# Mutations in a minibinder against a fungal HMG box domain-containing protein

The target is an HMG box domain-containing protein from fungi.

Target sequence: MPKDETKRPRDRKKKDPNAPKRAMSAYMFFANEQRETVREENPGIAFGQVGKVLGEKWRALTTEEKAPYEKMAQDDKKRYEADKAKYNGTV

Starting binder sequence: SAEMRRLMRLLDRSPEMRMLYLRLIDAIADRDPDKEREVAEEAREKAKDPELLRLMERYLGRLRARVERAARLGTHSADAAYVEAFEGYDPQ

Modelled complex:
Amino acid sequence: MPKDETKRPRDRKKKDPNAPKRAMSAYMFFANEQRETVREENPGIAFGQVGKVLGEKWRALTTEEKAPYEKMAQDDKKRYEADKAKYNGTV
Amino acid sequence: SAEMRRLMRLLDRSPEMRMLYLRLIDAIADRDPDKEREVAEEAREKAKDPELLRLMERYLGRLRARVERAARLGTHSADAAYVEAFEGYDPQ
Repeated sequence: MPKDETKRPRDRKKKDPNAPKRAMSAYMFFANEQRETVREENPGIAFGQVGKVLGEKWRALTTEEKAPYEKMAQDDKKRYEADKAKYNGTV
Repeated sequence: SAEMRRLMRLLDRSPEMRMLYLRLIDAIADRDPDKEREVAEEAREKAKDPELLRLMERYLGRLRARVERAARLGTHSADAAYVEAFEGYDPQ
């Protein structure tokens, strides 16, 4: 007895709302953590200027200071790969 | 430039589009075209303003060209790209 429906999901573009979200990078974890601090320290600062500040702050970090964010990114990549395998292989 | 300021103002008004723009910068900096394509599809689906999409594509296209050139020259750094994405923006 075939279960064809579970094996035919993916010949379409990835517009499916159930598709897993791509993994975030270490920079993105850093930027998300620090964005409100930059806004609080600079009331009224525009999005583009916040982006400049965050990029400069990130580039100034040492390898050791980046390590916690690199670990967050590694963990999120594992989450994404597990979600992707589930999405492609079971549903 | 006036167009860069316009882009940043439009992004300032839309938290969802701001985050998608940052994810696109990140995908470009990482040189991950599949990730970039997937996030760009989401941005096109969620954008309500065609001007915002046009400006996003213009400035992200410039960033992508710079990153691709740096990669061919062996000088690419994702960290540099995060800074370069906002280079030349002057809110005043």

All structures and binding effects described here are computed, and none has been measured.

## Tyr82Ile

Tyr82Ile ranks far lower than the starting design, which remains the incumbent. In binder helix 5, Tyr82 rests against the target's Tyr27 and Trp58. With isoleucine the binder cannot be placed reliably, suggesting that a shorter, branched side chain poorly replaces a ring beside these aromatics.

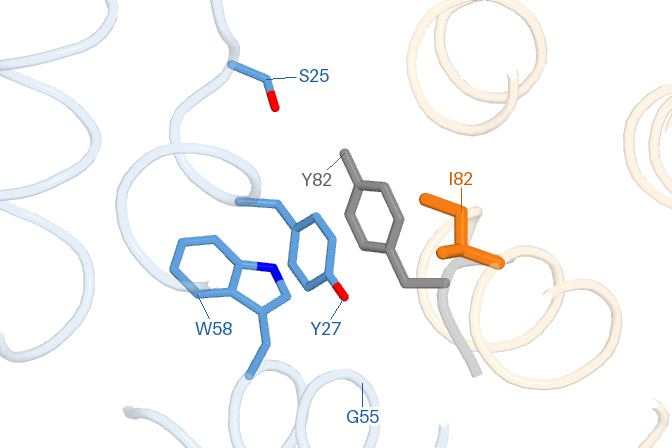
Tyr82Ile laid onto the earlier pose near target Tyr27 and Trp58, with the old side chain gray, the new one orange and target residues blue. Each close-up shows one of several predicted models, with close polar atoms joined by dashes; the text goes by what most predictions agree on, which may be fewer bonds.

## Pro15Glu

Pro15Glu is expected to help greatly, and this candidate becomes the incumbent. The proline in helix 2 has no stable partner, whereas glutamate forms a salt bridge with target Arg35. Binder Met19 also comes to lie against that arginine. The charge pair probably drives the gain, although removing a proline may also favor the helix.

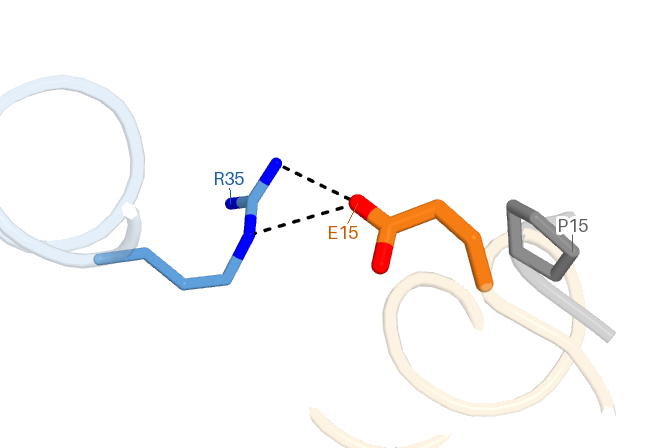
Pro15Glu beside target Arg35.

## Asp30Arg

Asp30Arg ranks higher and is carried forward. Aspartate at this helix 2 position only grazes target Ser25, while the longer arginine settles against it. Elsewhere, binder Val83 loses contact with target Glu56. The benefit could come from the added contact or from removing the aspartate.

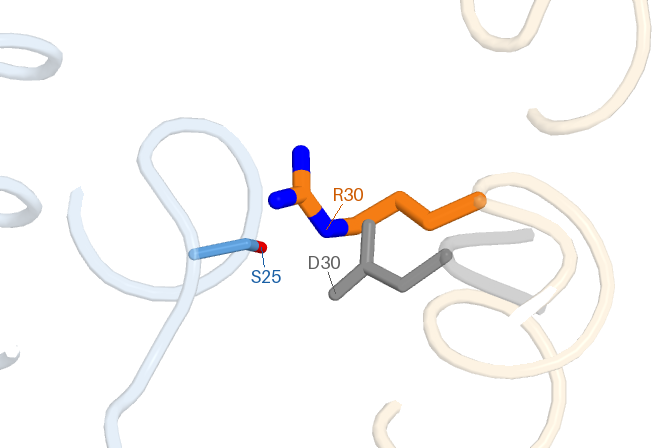
Asp30Arg beside target Ser25.

## Met19Asp

Met19Asp is expected to hurt severely and is discarded. The helix 2 methionine lies against target Arg35, but aspartate finds no lasting contact despite its complementary charge. The binder shifts, losing its Glu15 salt bridge and the packing of Asp12 and Leu22 against target Phe47 and Met28, respectively. A long nonpolar side chain here appears to support the neighboring contacts.

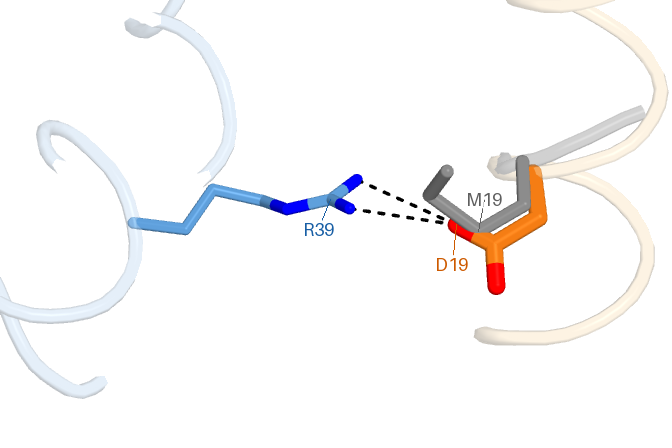
Met19Asp near target Arg39, with the old binder laid onto the new pose.

## Arg18Gln/Asp26Asn/Tyr89Ala

The candidate Arg18Gln/Asp26Asn/Tyr89Ala ranks far lower, leaving the incumbent in place. The binder adopts a different pose, in which position 18 in helix 2 still touches target Phe47. Position 26 trades a hydrogen bond to target Ser25, along with contacts to Tyr27 and Met28, for a hydrogen bond to Asn32. In the binder's C-terminal loop, Ala89 keeps none of the tyrosine's contacts with target Gly48, Gln49 and Lys52. Either loss could matter, but their effects cannot be separated.

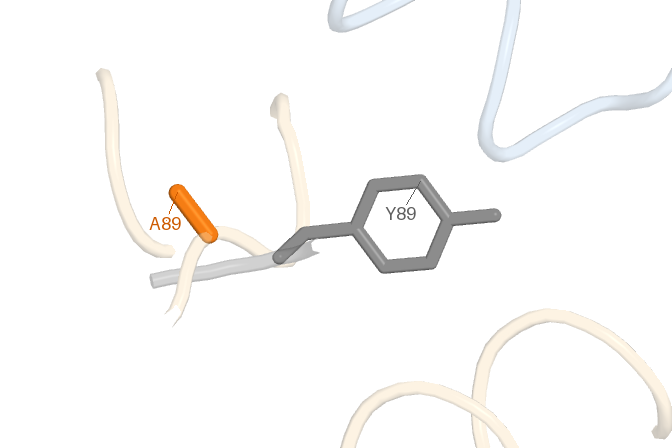
Tyr89Ala with the old binder laid onto the new pose and no target residue close enough to draw.

## Asp79Tyr

Asp79Tyr is rejected because it is expected to hurt greatly. From helix 5, Asp79 hydrogen-bonds to target Trp58 and pairs with the charge of target Lys66. Tyrosine is neutral and much bulkier, which may explain why no dependable complex is predicted.

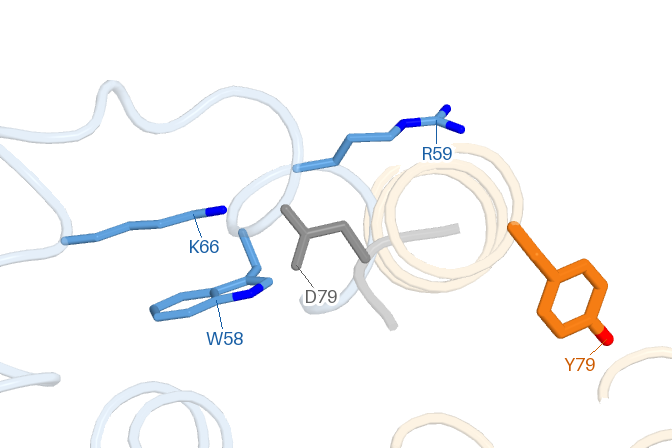
Asp79Tyr laid onto the earlier pose near target Trp58, Arg59 and Lys66.

## Leu11His/Glu45Leu/Phe86Asp

Together, Leu11His/Glu45Leu/Phe86Asp rank far lower and are dropped. In the incumbent, Leu11 in helix 1 touches target Phe47, and Phe86 in helix 5 covers target Phe47, Gly48, Gly51 and Lys52. Glu45 in helix 3 has no regular partner. The candidate's placement is uncertain, plausibly because two nonpolar contacts become polar, though no single mutation can be blamed.

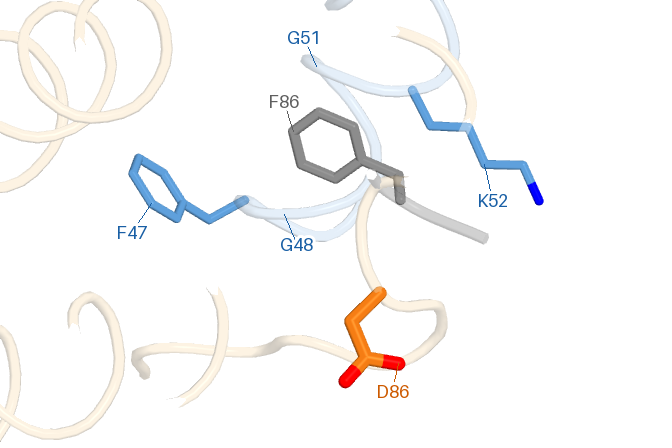
Phe86Asp with target Phe47, Gly48, Gly51 and Lys52.

## Asp26Phe

Asp26Phe is expected to hurt badly and is not kept. The helix 2 aspartate hydrogen-bonds to target Ser25 while fitting against Tyr27 and Met28. Phenylalanine cannot make that bond and may crowd the site, and the prediction settles on no reliable arrangement.

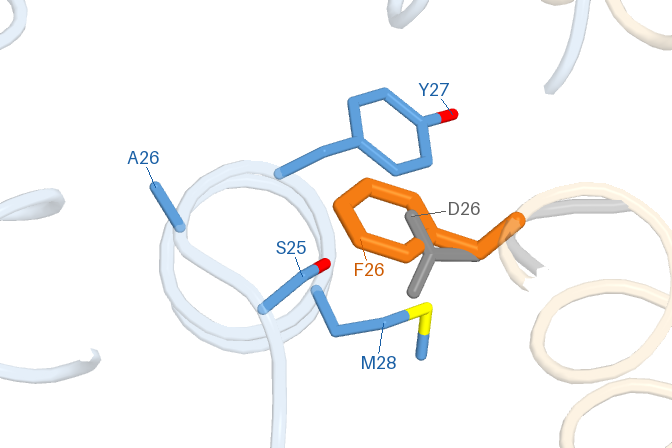
Asp26Phe laid onto the earlier pose near target Ser25, Tyr27 and Met28.

## Glu42Arg

With Glu42Arg the ranking is essentially unchanged, so the incumbent stays. Neither side chain at this helix 3 position holds a consistent target contact in this comparison, which probably explains why reversing the charge is tolerated.

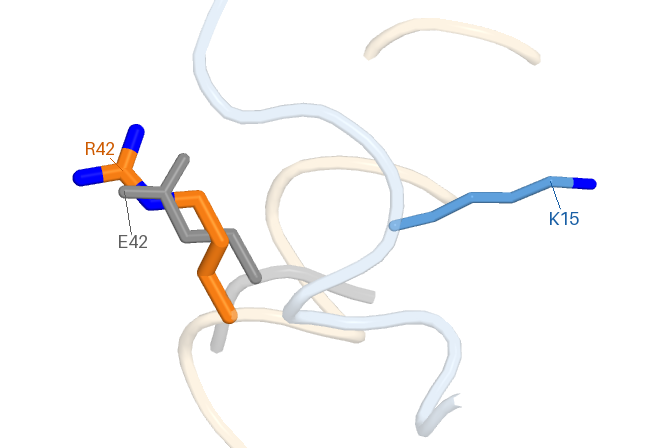
Glu42Arg near target Lys15.

## Asp12Val

Asp12Val ranks far lower and is set aside. In helix 1, Asp12 lies against target Phe47 and hydrogen-bonds to its backbone. Valine has no side-chain acceptor, and the candidate lacks a trustworthy pose. The polar interaction seems to be worth more here than extra nonpolar surface.

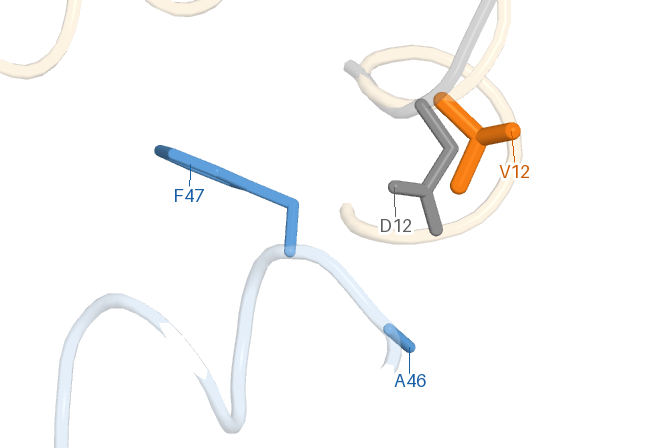
Asp12Val laid onto the earlier pose near target Ala46 and Phe47.

## Asp26Tyr

The incumbent is retained over Asp26Tyr, which is expected to hurt greatly. No convincing complex emerges. Although tyrosine can hydrogen-bond, its hydroxyl sits beyond a large ring, probably too far out to reproduce the aspartate's bond to target Ser25.

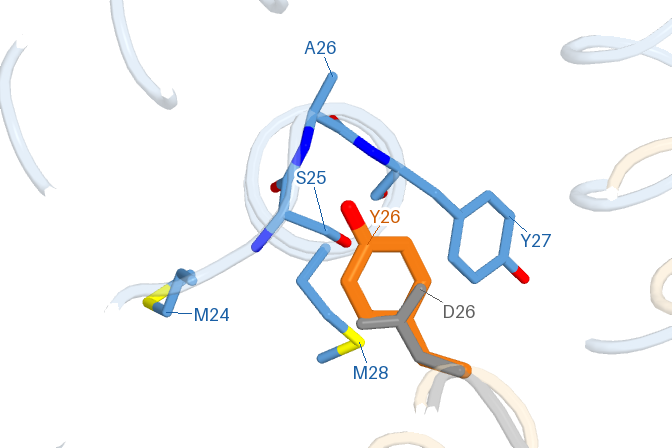
Asp26Tyr laid onto the earlier pose beside target Met24 through Met28.

## Asp26Glu

Asp26Glu ranks far lower and is discarded. Glutamate preserves the charge and adds only a methylene group, yet the binder's position becomes uncertain. Negative charge alone is therefore insufficient, and the site at target Ser25, Tyr27 and Met28 appears to require aspartate's short reach.

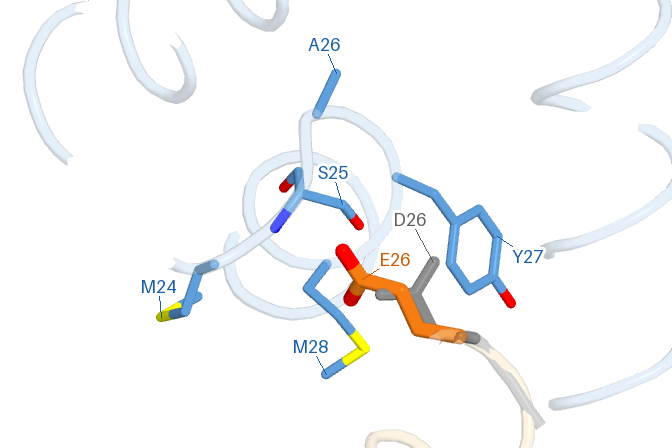
Asp26Glu laid onto the earlier pose beside target Met24 through Met28.

## Met8Asn

Met8Asn is expected to hurt and is not adopted. The helix 1 methionine covers target Phe47 and Gly48, while asparagine instead hydrogen-bonds to the Gly48 backbone. Binder Val83 regains target Glu56, but binder Glu38 and Tyr89 lose their links to target Arg22 and Lys52, respectively. The new bond apparently does not repay these losses.

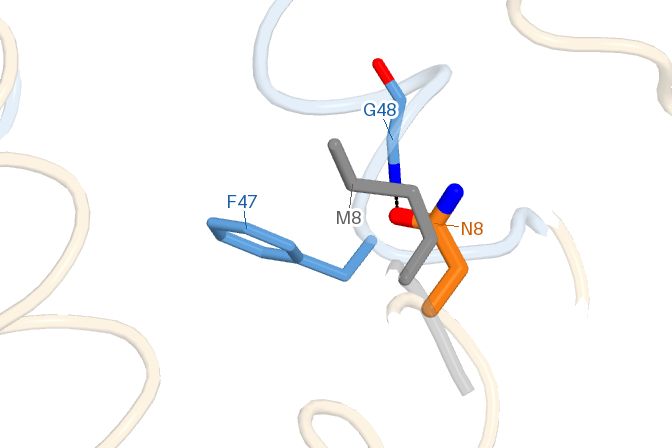
Met8Asn with target Phe47 and Gly48.

## Leu11Ile/Arg18Val/Arg23Glu

Leu11Ile/Arg18Val/Arg23Glu ranks higher and becomes the incumbent. Ile11 preserves the helix 1 contact with target Phe47. In helix 2, Val18 also keeps Phe47 and adds target Arg35, while Glu23 keeps target Met28 and gains a salt bridge to Arg22.

Other contacts rearrange. Binder Asp12 exchanges its bond to the Phe47 backbone for a salt bridge with target Arg39, binder Met19 moves from target Arg35 to Asn32, and binder Val39 reaches target Arg22. Removing two positive charges plausibly suits this arginine-rich surface, but the gain belongs to the set.

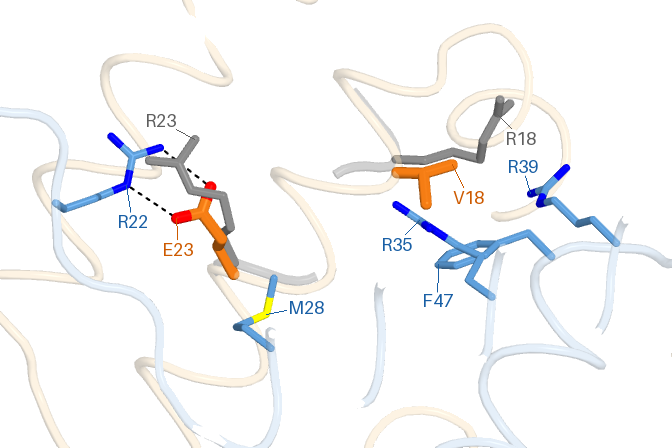
Arg18Val and Arg23Glu with target Arg22, Met28, Arg35, Arg39 and Phe47.

## Glu23Asn

Glu23Asn is expected to make little difference, and glutamate is retained. Asparagine still touches target Met28 but gives up the Arg22 salt bridge, while binder Glu41 gains one with target Lys14. Either the lost bridge contributes little or the new one compensates.

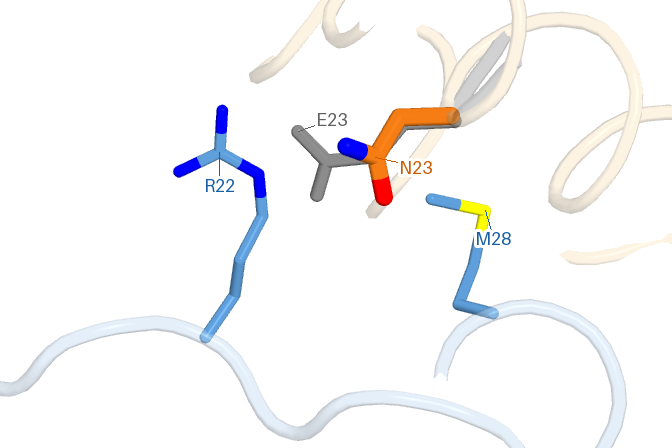
Glu23Asn with target Arg22 and Met28.

## Glu15Gln/Leu22Tyr/Phe86Gln

Glu15Gln/Leu22Tyr/Phe86Gln ranks lower and is not carried forward. Gln15 only brushes target Arg35, where glutamate makes a salt bridge. Gln86 keeps target Gly51 and Lys52 but leaves Phe47 and Gly48. In helix 2, Tyr22 retains the leucine's contacts with target Met28 and Phe47 and adds Arg35, Gly51 and Leu54. Among other changes, binder Tyr89 loses its backbone hydrogen bond to target Lys52. The losses seem to outweigh the broader reach of Tyr22, whose own effect is unresolved.

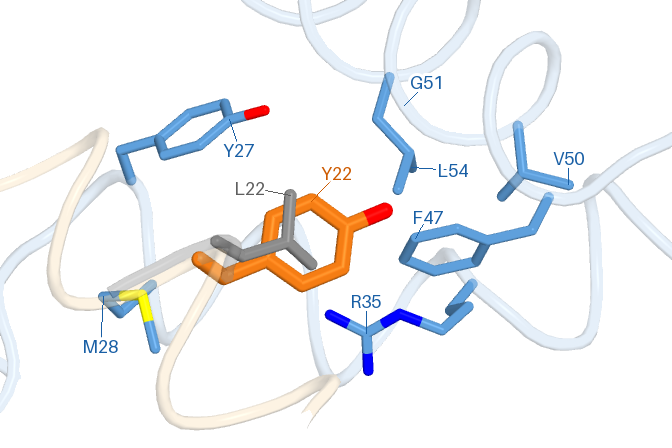
Leu22Tyr among target Met28, Arg35, Phe47, Gly51 and Leu54.

## Arg30Ala

Arg30Ala ranks about level with the incumbent and does not replace it. Alanine no longer reaches target Ser25, while binder Glu41 forms a salt bridge with target Lys14. Unless that bridge masks a loss, the earlier gain at position 30 probably owes more to removing aspartate than to adding arginine.

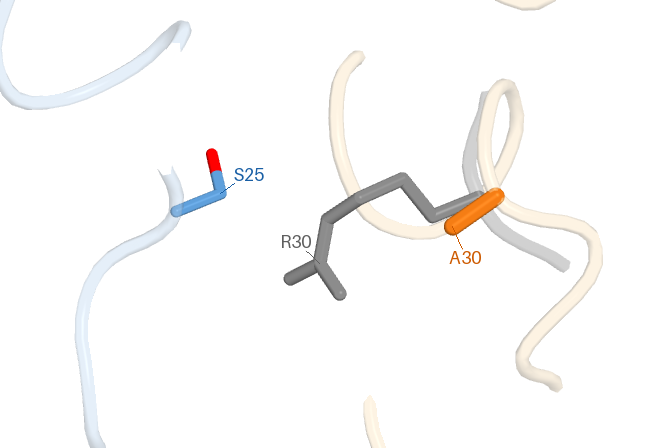
Arg30Ala beside target Ser25.

## Leu11Ile/Pro15Glu/Arg18Val/Arg23Glu/Asp30Arg

The best design overall carries these five mutations. It ranks far higher than the start, and its interface is predicted with confidence.

Final binder sequence: SAEMRRLMRLIDRSEEMVMLYLELIDAIARRDPDKEREVAEEAREKAKDPELLRLMERYLGRLRARVERAARLGTHSADAAYVEAFEGYDPQ

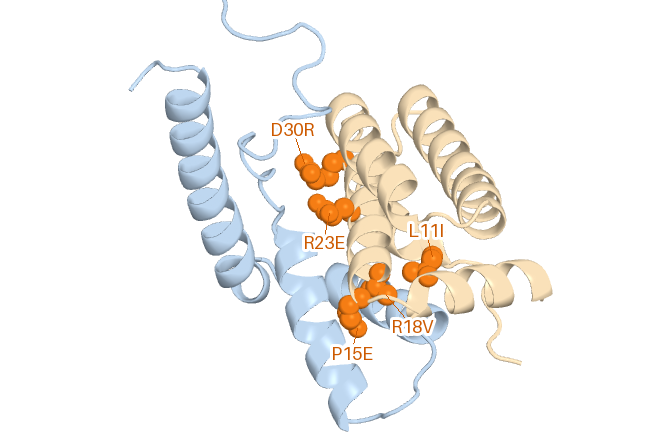
The final complex, with the target pale blue, the binder pale orange and the side chains that differ from the start as orange spheres.

## What the predictions favor

The predictions favor nonpolar cover around target Phe47, supplied by binder Met8, Ile11, Val18, Tyr21, Leu22 and Phe86, with Tyr89 over the adjoining target Gly48, Gln49 and Lys52. They also prefer the binder's aromatic Tyr82 against target Tyr27 and Trp58, and methionine over aspartate at position 19.

Acidic binder residues carry much of the polar interface. Glu15, introduced in the largest single gain, meets target Arg35, Asp12 meets Arg39, and Asp79 meets Trp58 and Lys66. Position 26 favors the short aspartate at target Ser25 over both aromatics and glutamate. Binder positions 23 and 30 are more permissive, although aspartate at 30 is disfavored. Binder Glu42 pairs with target Arg22 in the final model, so its earlier tolerance of arginine may not persist.

The changes to avoid, by these predictions, are polar replacements in the cover over target Phe47, loss of the ring at binder position 82, and nonpolar or bulky substitutes for binder Asp12, Asp26 and Asp79.